User: What surface does this nanobody cover on its target, a NucA/NucB deoxyribonuclease domain-containing protein from Actinomycetes?

Target: MPVHTIDRARFPDVASNFDNAIANGNSPIVNRLTGRANIRSNRNAAQAGLPRPDSLGTDVNGGLLSWEEYPFASTAQGGAGATTRLINRTQNTTHGRDSLWPFLRDNGVNNGDPYYVR

Starting nanobody: EVQLVESGGGLVQAGGSLGLSCSASGLTFPPLYMGWYRQAPGKQREFVARISSGGSTKYADTVKGRFTISRDNAKNTVYLQMNSLKPEDTAVYYCSSISSNGFQYWGQGTLVTVSS

Modelled complex:
């Protein structure tokens, strides 16, 4: 089973939300979910009732904010049961683009395939 | 450690009223938002209401006019007054907060049963 390790030096707030999610009973084992509509449905369900990040201002350095989720919206376990945290938008985006997606691609993690997060 | 503790759940007849409360502990600063979600058997958790530290509110359409959210910032406590209850309001009600550091925390839930 492939292992996605969250780089805690680069993505401290993503890692912190993951730790909180595990403490809340979310699973470190997830299944990839593909399809833009499926992922959007999960994101909408996870963020239901949350204020829009634009209405919450910026972080202490003036950076834009966004909602981070664990399990990720791109997993079958994502959606209404996910643990959320308001974090720096660039950190959130960079984790997805530079860490998670290359991991999924390089390890051949296809739709429905399991992987472990730590 | 941040903890959210709900109270006030129980059995009530349709048309009746019930008040829920939720207190937050382990926080250095008041939460940015506090709110309520609910989950009926076999359904996804759904948003009910939220209130900001400044008093701004939002409600799900299904509860507007019947439910009122309020908070006491000094006590880190949120309240949900539920009036004109319907059997469809039967669910476990979860308290939630968004802390000043951006974390969303959850309570363990309190059961509300509305009998016809």
């Amino acid at each position: 089973m492939p292992v996605h390790t969250i780089d805690r030096a680069r993505f401290p707030d993503v890692a912190s939300n993951f730790d909180n999610a595990i403490a809340n009973g979310n699973s470190p084992i997830v299944n990839r979910l593909t399809g833009r509509a499926n992922i959007r449905s999960n994101r909408n369900a996870a963020q239901a009732g949350l204020p829009r990040p634009d209405s919450l201002g910026t972080d202490v350095n003036g950076g834009l904010l966004s909602w981070e989720e664990y399990p990720f919206a791109s997993t079958a376990q994502g959606g209404a049961g996910a643990t959320t945290r308001l974090i720096n938008r660039t950190q959130n985006t960079t984790h997805g683009r530079d860490s998670l997606w290359p991991f999924l691609r390089d390890n051949g993690v296809n739709n429905g395939d399991p992987y472990y997060v730590r | 450690e941040v903890q959210l503790v709900e109270s006030g759940g129980g059995l009530v007849q349709a048309g009746g009223s019930l008040g829920l409360s939720c207190s937050a502990s382990g926080l250095t600063f008041p939460p940015l938002y506090m709110g309520w979600y609910r989950q009926a058997p076999g359904k996804q958790r759904e948003f009910v209401a939220r209130i900001s530290s400044g008093g701004s509110t939002k409600y799900a359409d299904t509860v507007k006019g019947r439910f009122t959210i309020s908070r006491d910032n000094a006590k880190n406590t949120v309240y949900l007054q539920m009036n004109s209850l319907k059997p469809e309001d039967t669910a476990v009600y979860y308290c939630s907060s968004i802390s000043s550091n951006g974390f969303q925390y959850w309570g363990q839930g309190t059961l509300v049963t509305v009998s016809s």

Reply: It covers the target's Ala48 to Pro51 loop, nearby Leu56 and Trp67, the loop and strand from Ala80 to Leu86, and the helix bearing Ser16 and Asn20. All structures and outcomes here are predictions from modeled complexes, not measurements. Numbering is sequential along each chain, with no antibody scheme.

User: The first trial makes Asn101Glu and Gly102Trp in the nanobody's CDR3. What happens?

Reply: The pair is far superior by the score and becomes the running best. Both positions keep their backbone hydrogen bonds, to target Arg85 and Leu86 respectively, while Trp102 adds packing against target Leu56, Trp67 and Leu86. Covering that hydrophobic patch plausibly helps, though neither mutation is tested alone.

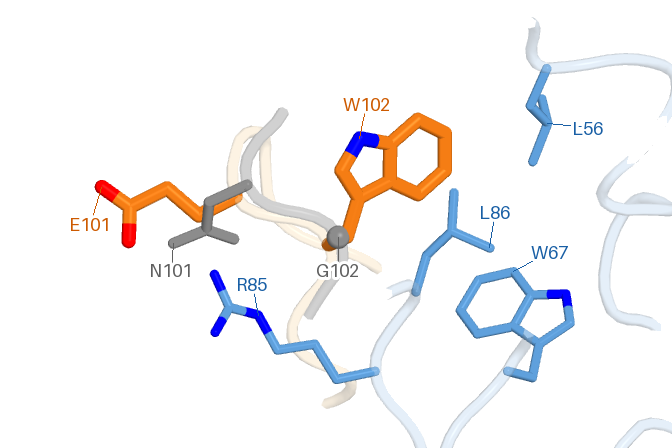
Gly102Trp and Asn101Glu beside Leu56, Trp67, Arg85 and Leu86, with old side chains gray, new ones orange and target residues blue. These views use one predicted model apiece and draw its polar contacts as dashes; the text counts only contacts that most of the models share.

User: What about Arg50His in CDR2, with Phe103Ile?

Reply: By the score, this is far inferior to the running best. Arg50 hydrogen-bonds to the target's Gly49 backbone and packs against Pro51, while Phe103 lies against target Ser16, Asn20 and Arg85. The variant has no reliable pose, so its contacts cannot explain the drop.

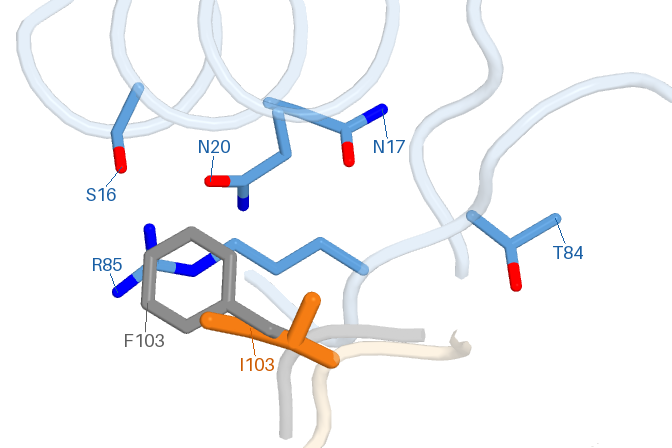
Phe103Ile near target Ser16, Asn20 and Arg85.

User: And Arg50Gln with Phe103His?

Reply: These make a far superior design by the score, and both carry forward. The pose shifts: Gln50 only grazes the target, His103 keeps contact with target Ser16 and Arg85, and nanobody Tyr33 gains a hydrogen bond to the target's Leu56 backbone. Histidine may suit its polar neighbors better than phenylalanine, but the contacts do not clearly explain the gain.

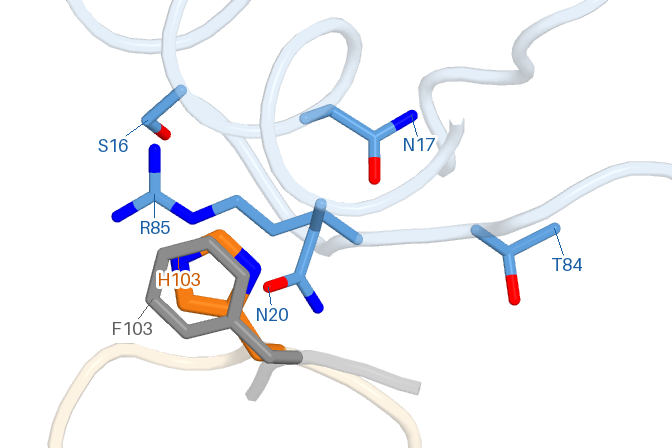
Phe103His near target Ser16, Asn20 and Arg85.

User: How do Tyr33Leu in CDR1 and Tyr105Asn in CDR3 fare?

Reply: The score rates them far inferior, and no dependable pose emerges. Leucine cannot make Tyr33's hydrogen bond to target Leu56, which may matter, whereas Tyr105 only brushes target Asn20.

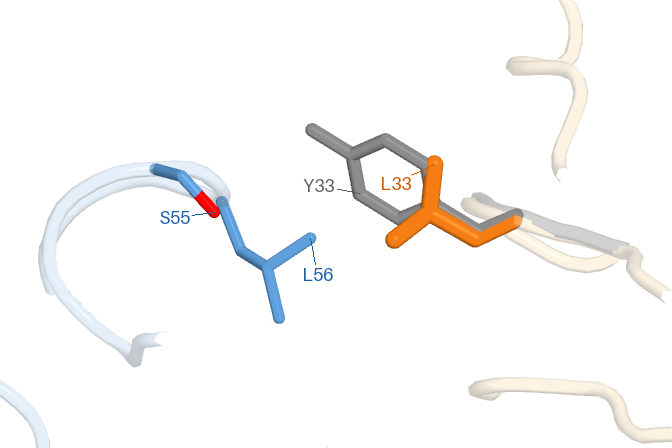
Tyr33Leu, laid onto the earlier design's pose, beside target Ser55 and Leu56.

User: Suppose we make Gln50Arg, Ser53Ile and His103Gln.

Reply: That is superior by the score, and all three enter the running best. The pose shifts again, Arg50 regains its bond to target Gly49, and Tyr33 moves from target Leu56 to Pro51. Gln103 hydrogen-bonds to target Asn17, Arg85 and the Thr84 backbone. Its amide both donates and accepts, which probably suits this polar site. Position 53, in CDR2, makes no steady contact before or after.

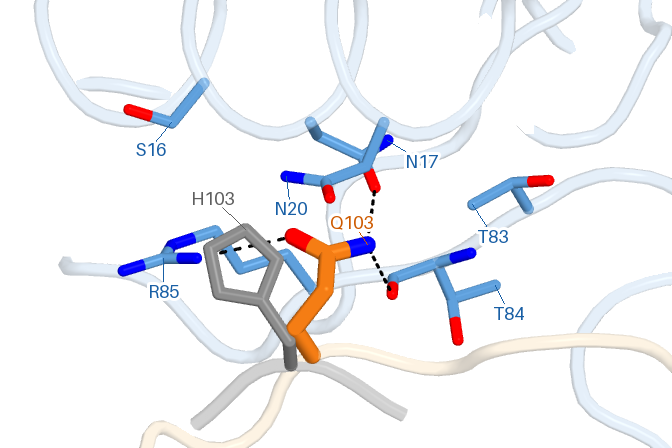
His103Gln among target Asn17, Asn20, Thr84 and Arg85.

User: What do Gln103Leu and Gln104Asn do?

Reply: They are far inferior by the score, leaving no trustworthy pose. Leucine cannot reproduce Gln103's side-chain hydrogen bonds. Gln104 holds target Thr84 through both backbone and side chain, and the shorter asparagine may not reach as well.

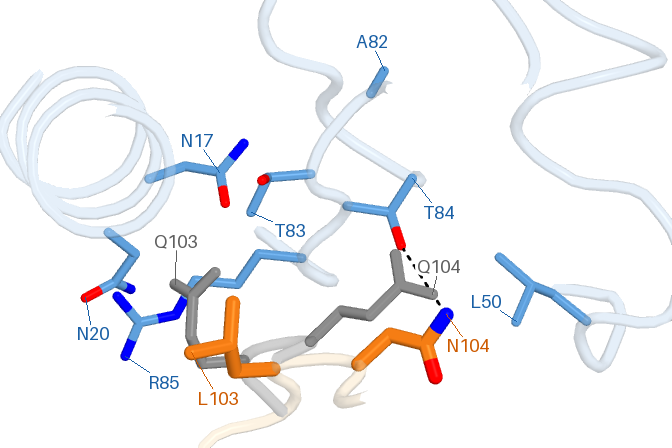
Gln103Leu and Gln104Asn near target Asn17, Thr84 and Arg85.

User: And Gln103Phe with Gln104Glu?

Reply: This pair is also far inferior by the score, with its placement uncertain. Earlier designs accommodate Phe103, so suspicion falls partly on Glu104, which replaces a hydrogen-bond donor with a negative charge beside target Thr84.

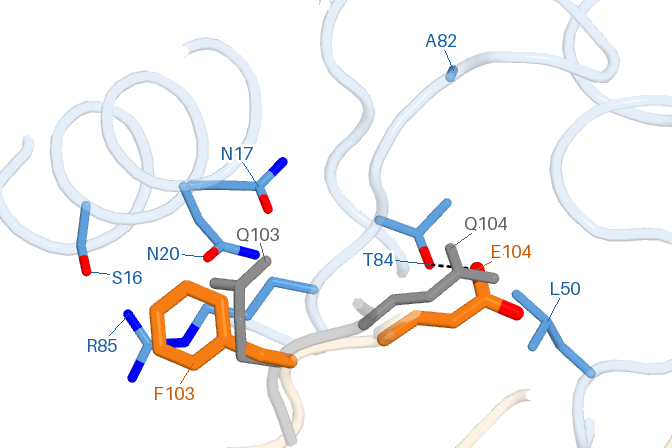
Gln103Phe and Gln104Glu near target Asn20, Thr84 and Arg85.

User: How about Arg50Met and Gln103Thr?

Reply: The result is far inferior by the score, and the model cannot place it with confidence. Methionine lacks arginine's donors for the target's Gly49 backbone, and threonine may be too short to span target Asn17 and Arg85.

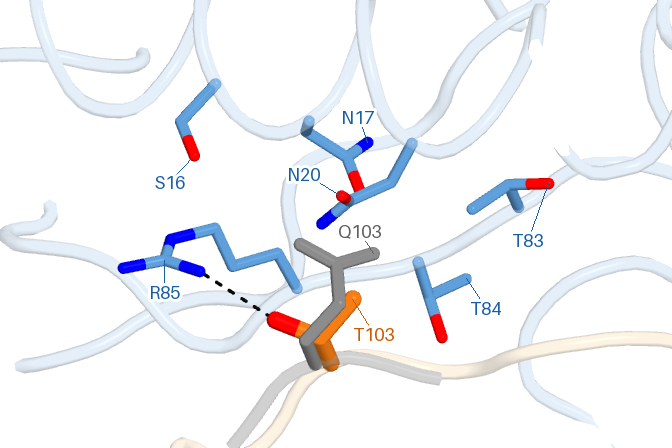
Gln103Thr near target Asn17, Thr84 and Arg85.

User: What comes of Ile98Lys and Trp102Phe, both in CDR3?

Reply: A far inferior design by the score, with no reliable pose. Ile98 packs against target Leu50 and Trp67, where a charge would probably be costly to bury. Phenylalanine also offers less surface than Trp102 to target Leu56 and Leu86.

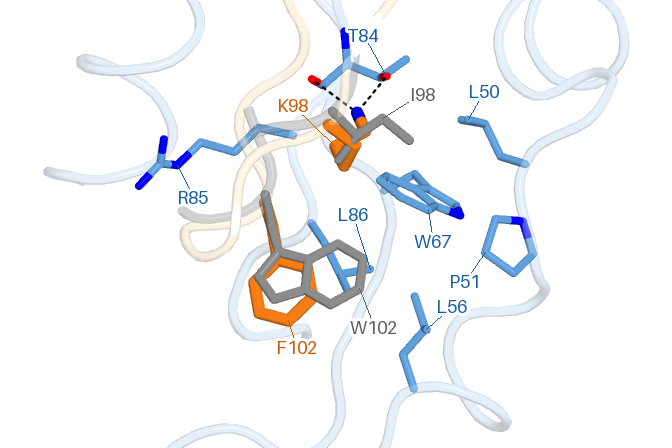
Trp102Phe and Ile98Lys near target Leu50, Leu56, Trp67 and Leu86.

User: And Ile98Leu with Glu101Gly?

Reply: By the score, they are far inferior. Leu98 keeps target Trp67 but trades Leu50 for Pro51, and position 101 only skims the target either way. Such modest contact changes do not explain the loss, though glycine may loosen the loop.

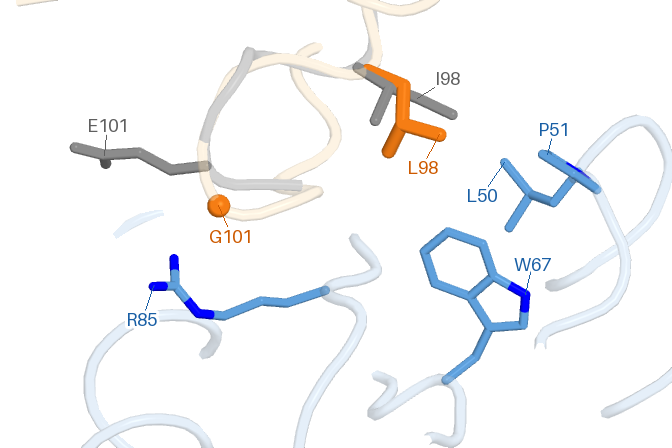
Ile98Leu and Glu101Gly near target Leu50, Pro51, Trp67 and Arg85.

User: What happens with Arg50Tyr and Tyr105His?

Reply: The variant is inferior by the score. Tyr50 rests on target Gly49 without arginine's hydrogen bond or Pro51 contact. His105 just grazes target Asn20 and Asn24, whereas Tyr105 packs against Asn20 in the running best. Either loss could contribute.

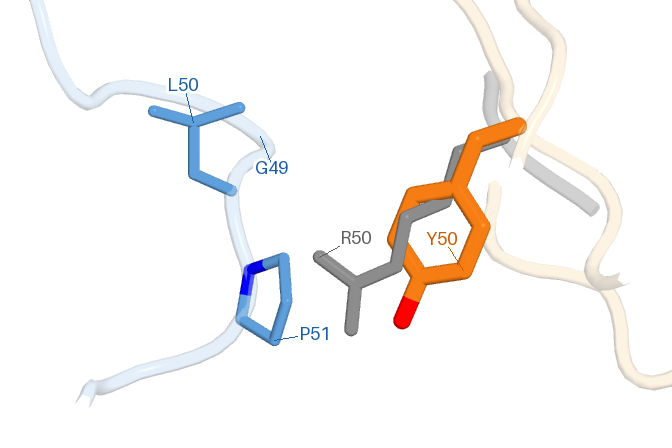
Arg50Tyr beside target Gly49, Leu50 and Pro51.

User: What about Trp102Tyr with Gln103Phe?

Reply: The score puts this down as far inferior. Tyr102 keeps its contacts with target Leu86 but swaps packing on Leu56 for a hydrogen bond to that residue's backbone. Phe103 packs without Gln103's hydrogen bonds, and Gln104 loses part of its hold on target Thr84. The new bond apparently does not compensate.

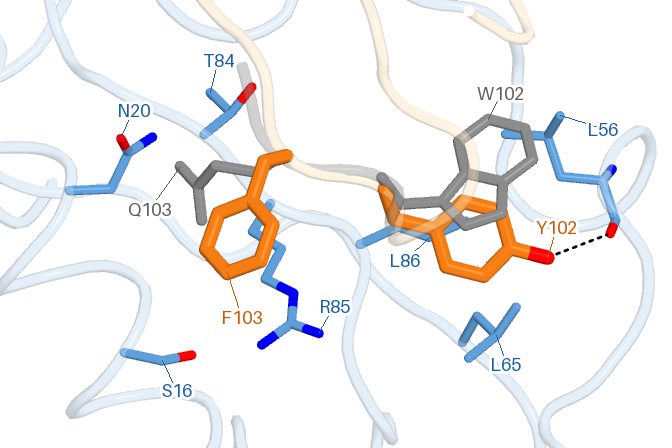
Gln103Phe and Trp102Tyr near target Asn20, Leu56, Arg85 and Leu86.

User: And Gln103Gly with Tyr105Thr?

Reply: Together they are far inferior by the score, and no convincing pose is found. Both strip away side-chain atoms that lie against target Asn20, and glycine gives up Gln103's polar tip, so the helix probably loses its partners.

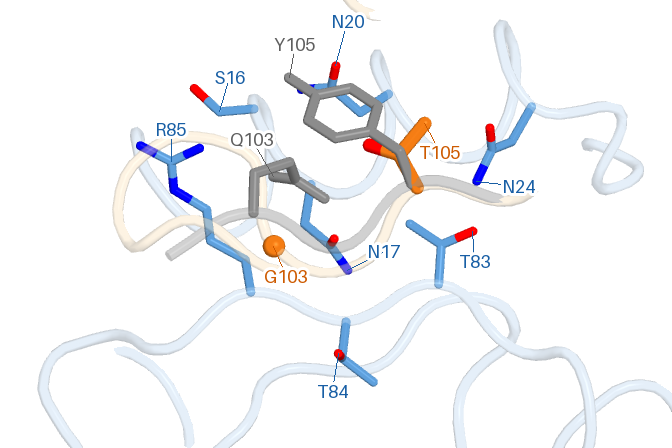
Gln103Gly and Tyr105Thr, laid onto the earlier design's pose, near target Asn17, Asn20 and Arg85.

User: How do Glu101Asp, Gln103Ser and Gln104Gly fare?

Reply: They come out far inferior by the score. Asp101 gains a salt bridge with target Arg85, but Ser103 bonds only to Arg85, Gly104 keeps only the backbone pairing with target Thr84, and nanobody Trp106 loses its packing on target Asn24. The salt bridge seems unable to offset those losses.

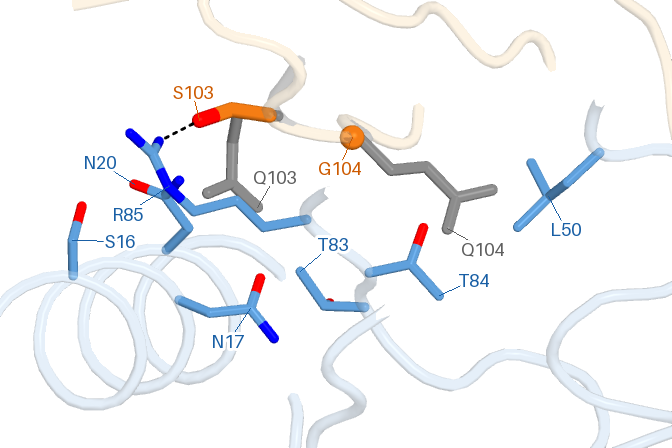
Gln103Ser and Gln104Gly near target Asn17, Thr84 and Arg85.

User: What about Arg50Glu and Gln104Gly?

Reply: Far inferior by the score, with no dependable pose. Glycine removes Gln104's side-chain hold on target Thr84. The previous variant still docks with Gly104, so Glu50 may add to the trouble, as a carboxylate is a poor partner for the target's Gly49 carbonyl.

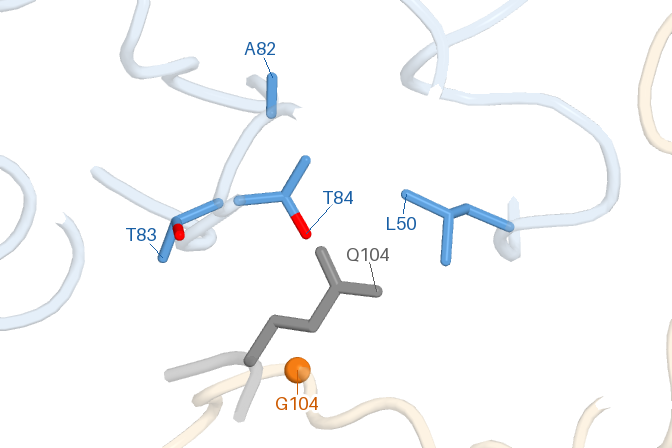
Gln104Gly near target Leu50, Ala82 and Thr84.

User: And Glu101Asn, Trp102Gly and Gln103Phe?

Reply: By the score, this trio is far inferior. It restores the starting CDR3, keeping the backbone bond to target Leu86 but losing Trp102's packing and Gln103's hydrogen bonds. Only Ile53 now differs from the start, which suggests that the progress lies mainly in the loop.

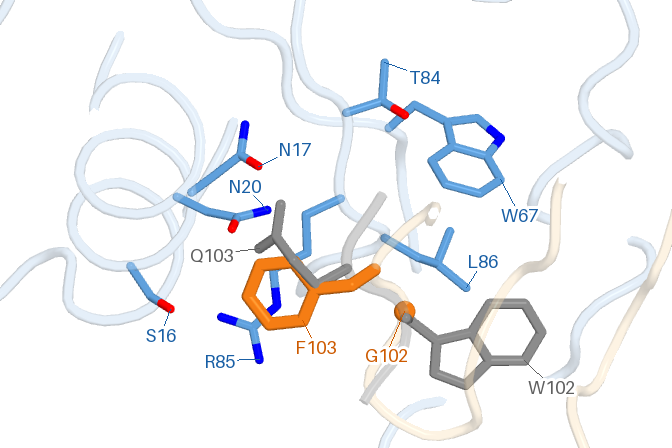
Gln103Phe and Trp102Gly near target Asn17, Asn20, Arg85 and Leu86.

User: Which design is best overall?

Reply: The one from the fifth trial, carrying Ser53Ile, Asn101Glu, Gly102Trp and Phe103Gln relative to the start. It is far superior to the start by the score, with a confidently predicted interface.

Final nanobody: EVQLVESGGGLVQAGGSLGLSCSASGLTFPPLYMGWYRQAPGKQREFVARISIGGSTKYADTVKGRFTISRDNAKNTVYLQMNSLKPEDTAVYYCSSISSEWQQYWGQGTLVTVSS

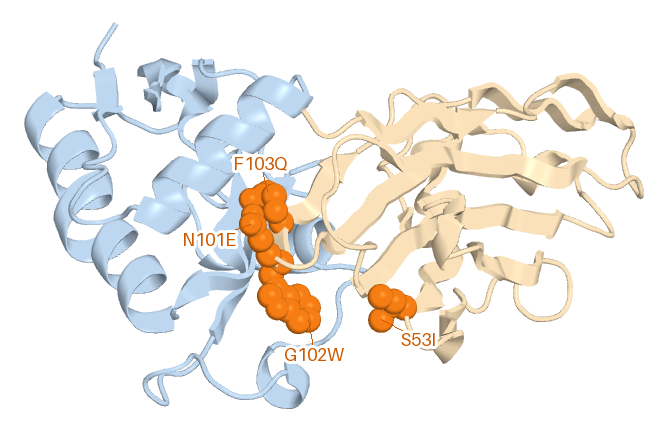
The whole final complex, with the target pale blue, the nanobody pale orange and side chains that differ from the start as orange spheres.

User: So what does this target want from a binder?

Reply: The predictions favor a CDR3 that pairs its backbone with target Thr84 and Leu86 and matches its side chains to their surroundings. On the hydrophobic side, that means Trp102 over target Leu56 and Leu86, and Ile98 against Leu50 and Trp67. On the polar side, it means Gln103 reaching target Asn17 and Arg85, and Gln104 holding Thr84, with Tyr105 and Trp106 against the helix at Asn20 and Asn24.

Nanobody Tyr33, Tyr37, Phe47 and Arg50 cover the target's Ala48 to Pro51 loop, although Gln50 also serves in a shifted pose. The predictions disfavor smaller residues at 102, short or nonpolar replacements for either CDR3 glutamine, positive charge at 98, and negative charge at 50 or 104. Every trial combines mutations, so these single-position preferences remain inferences.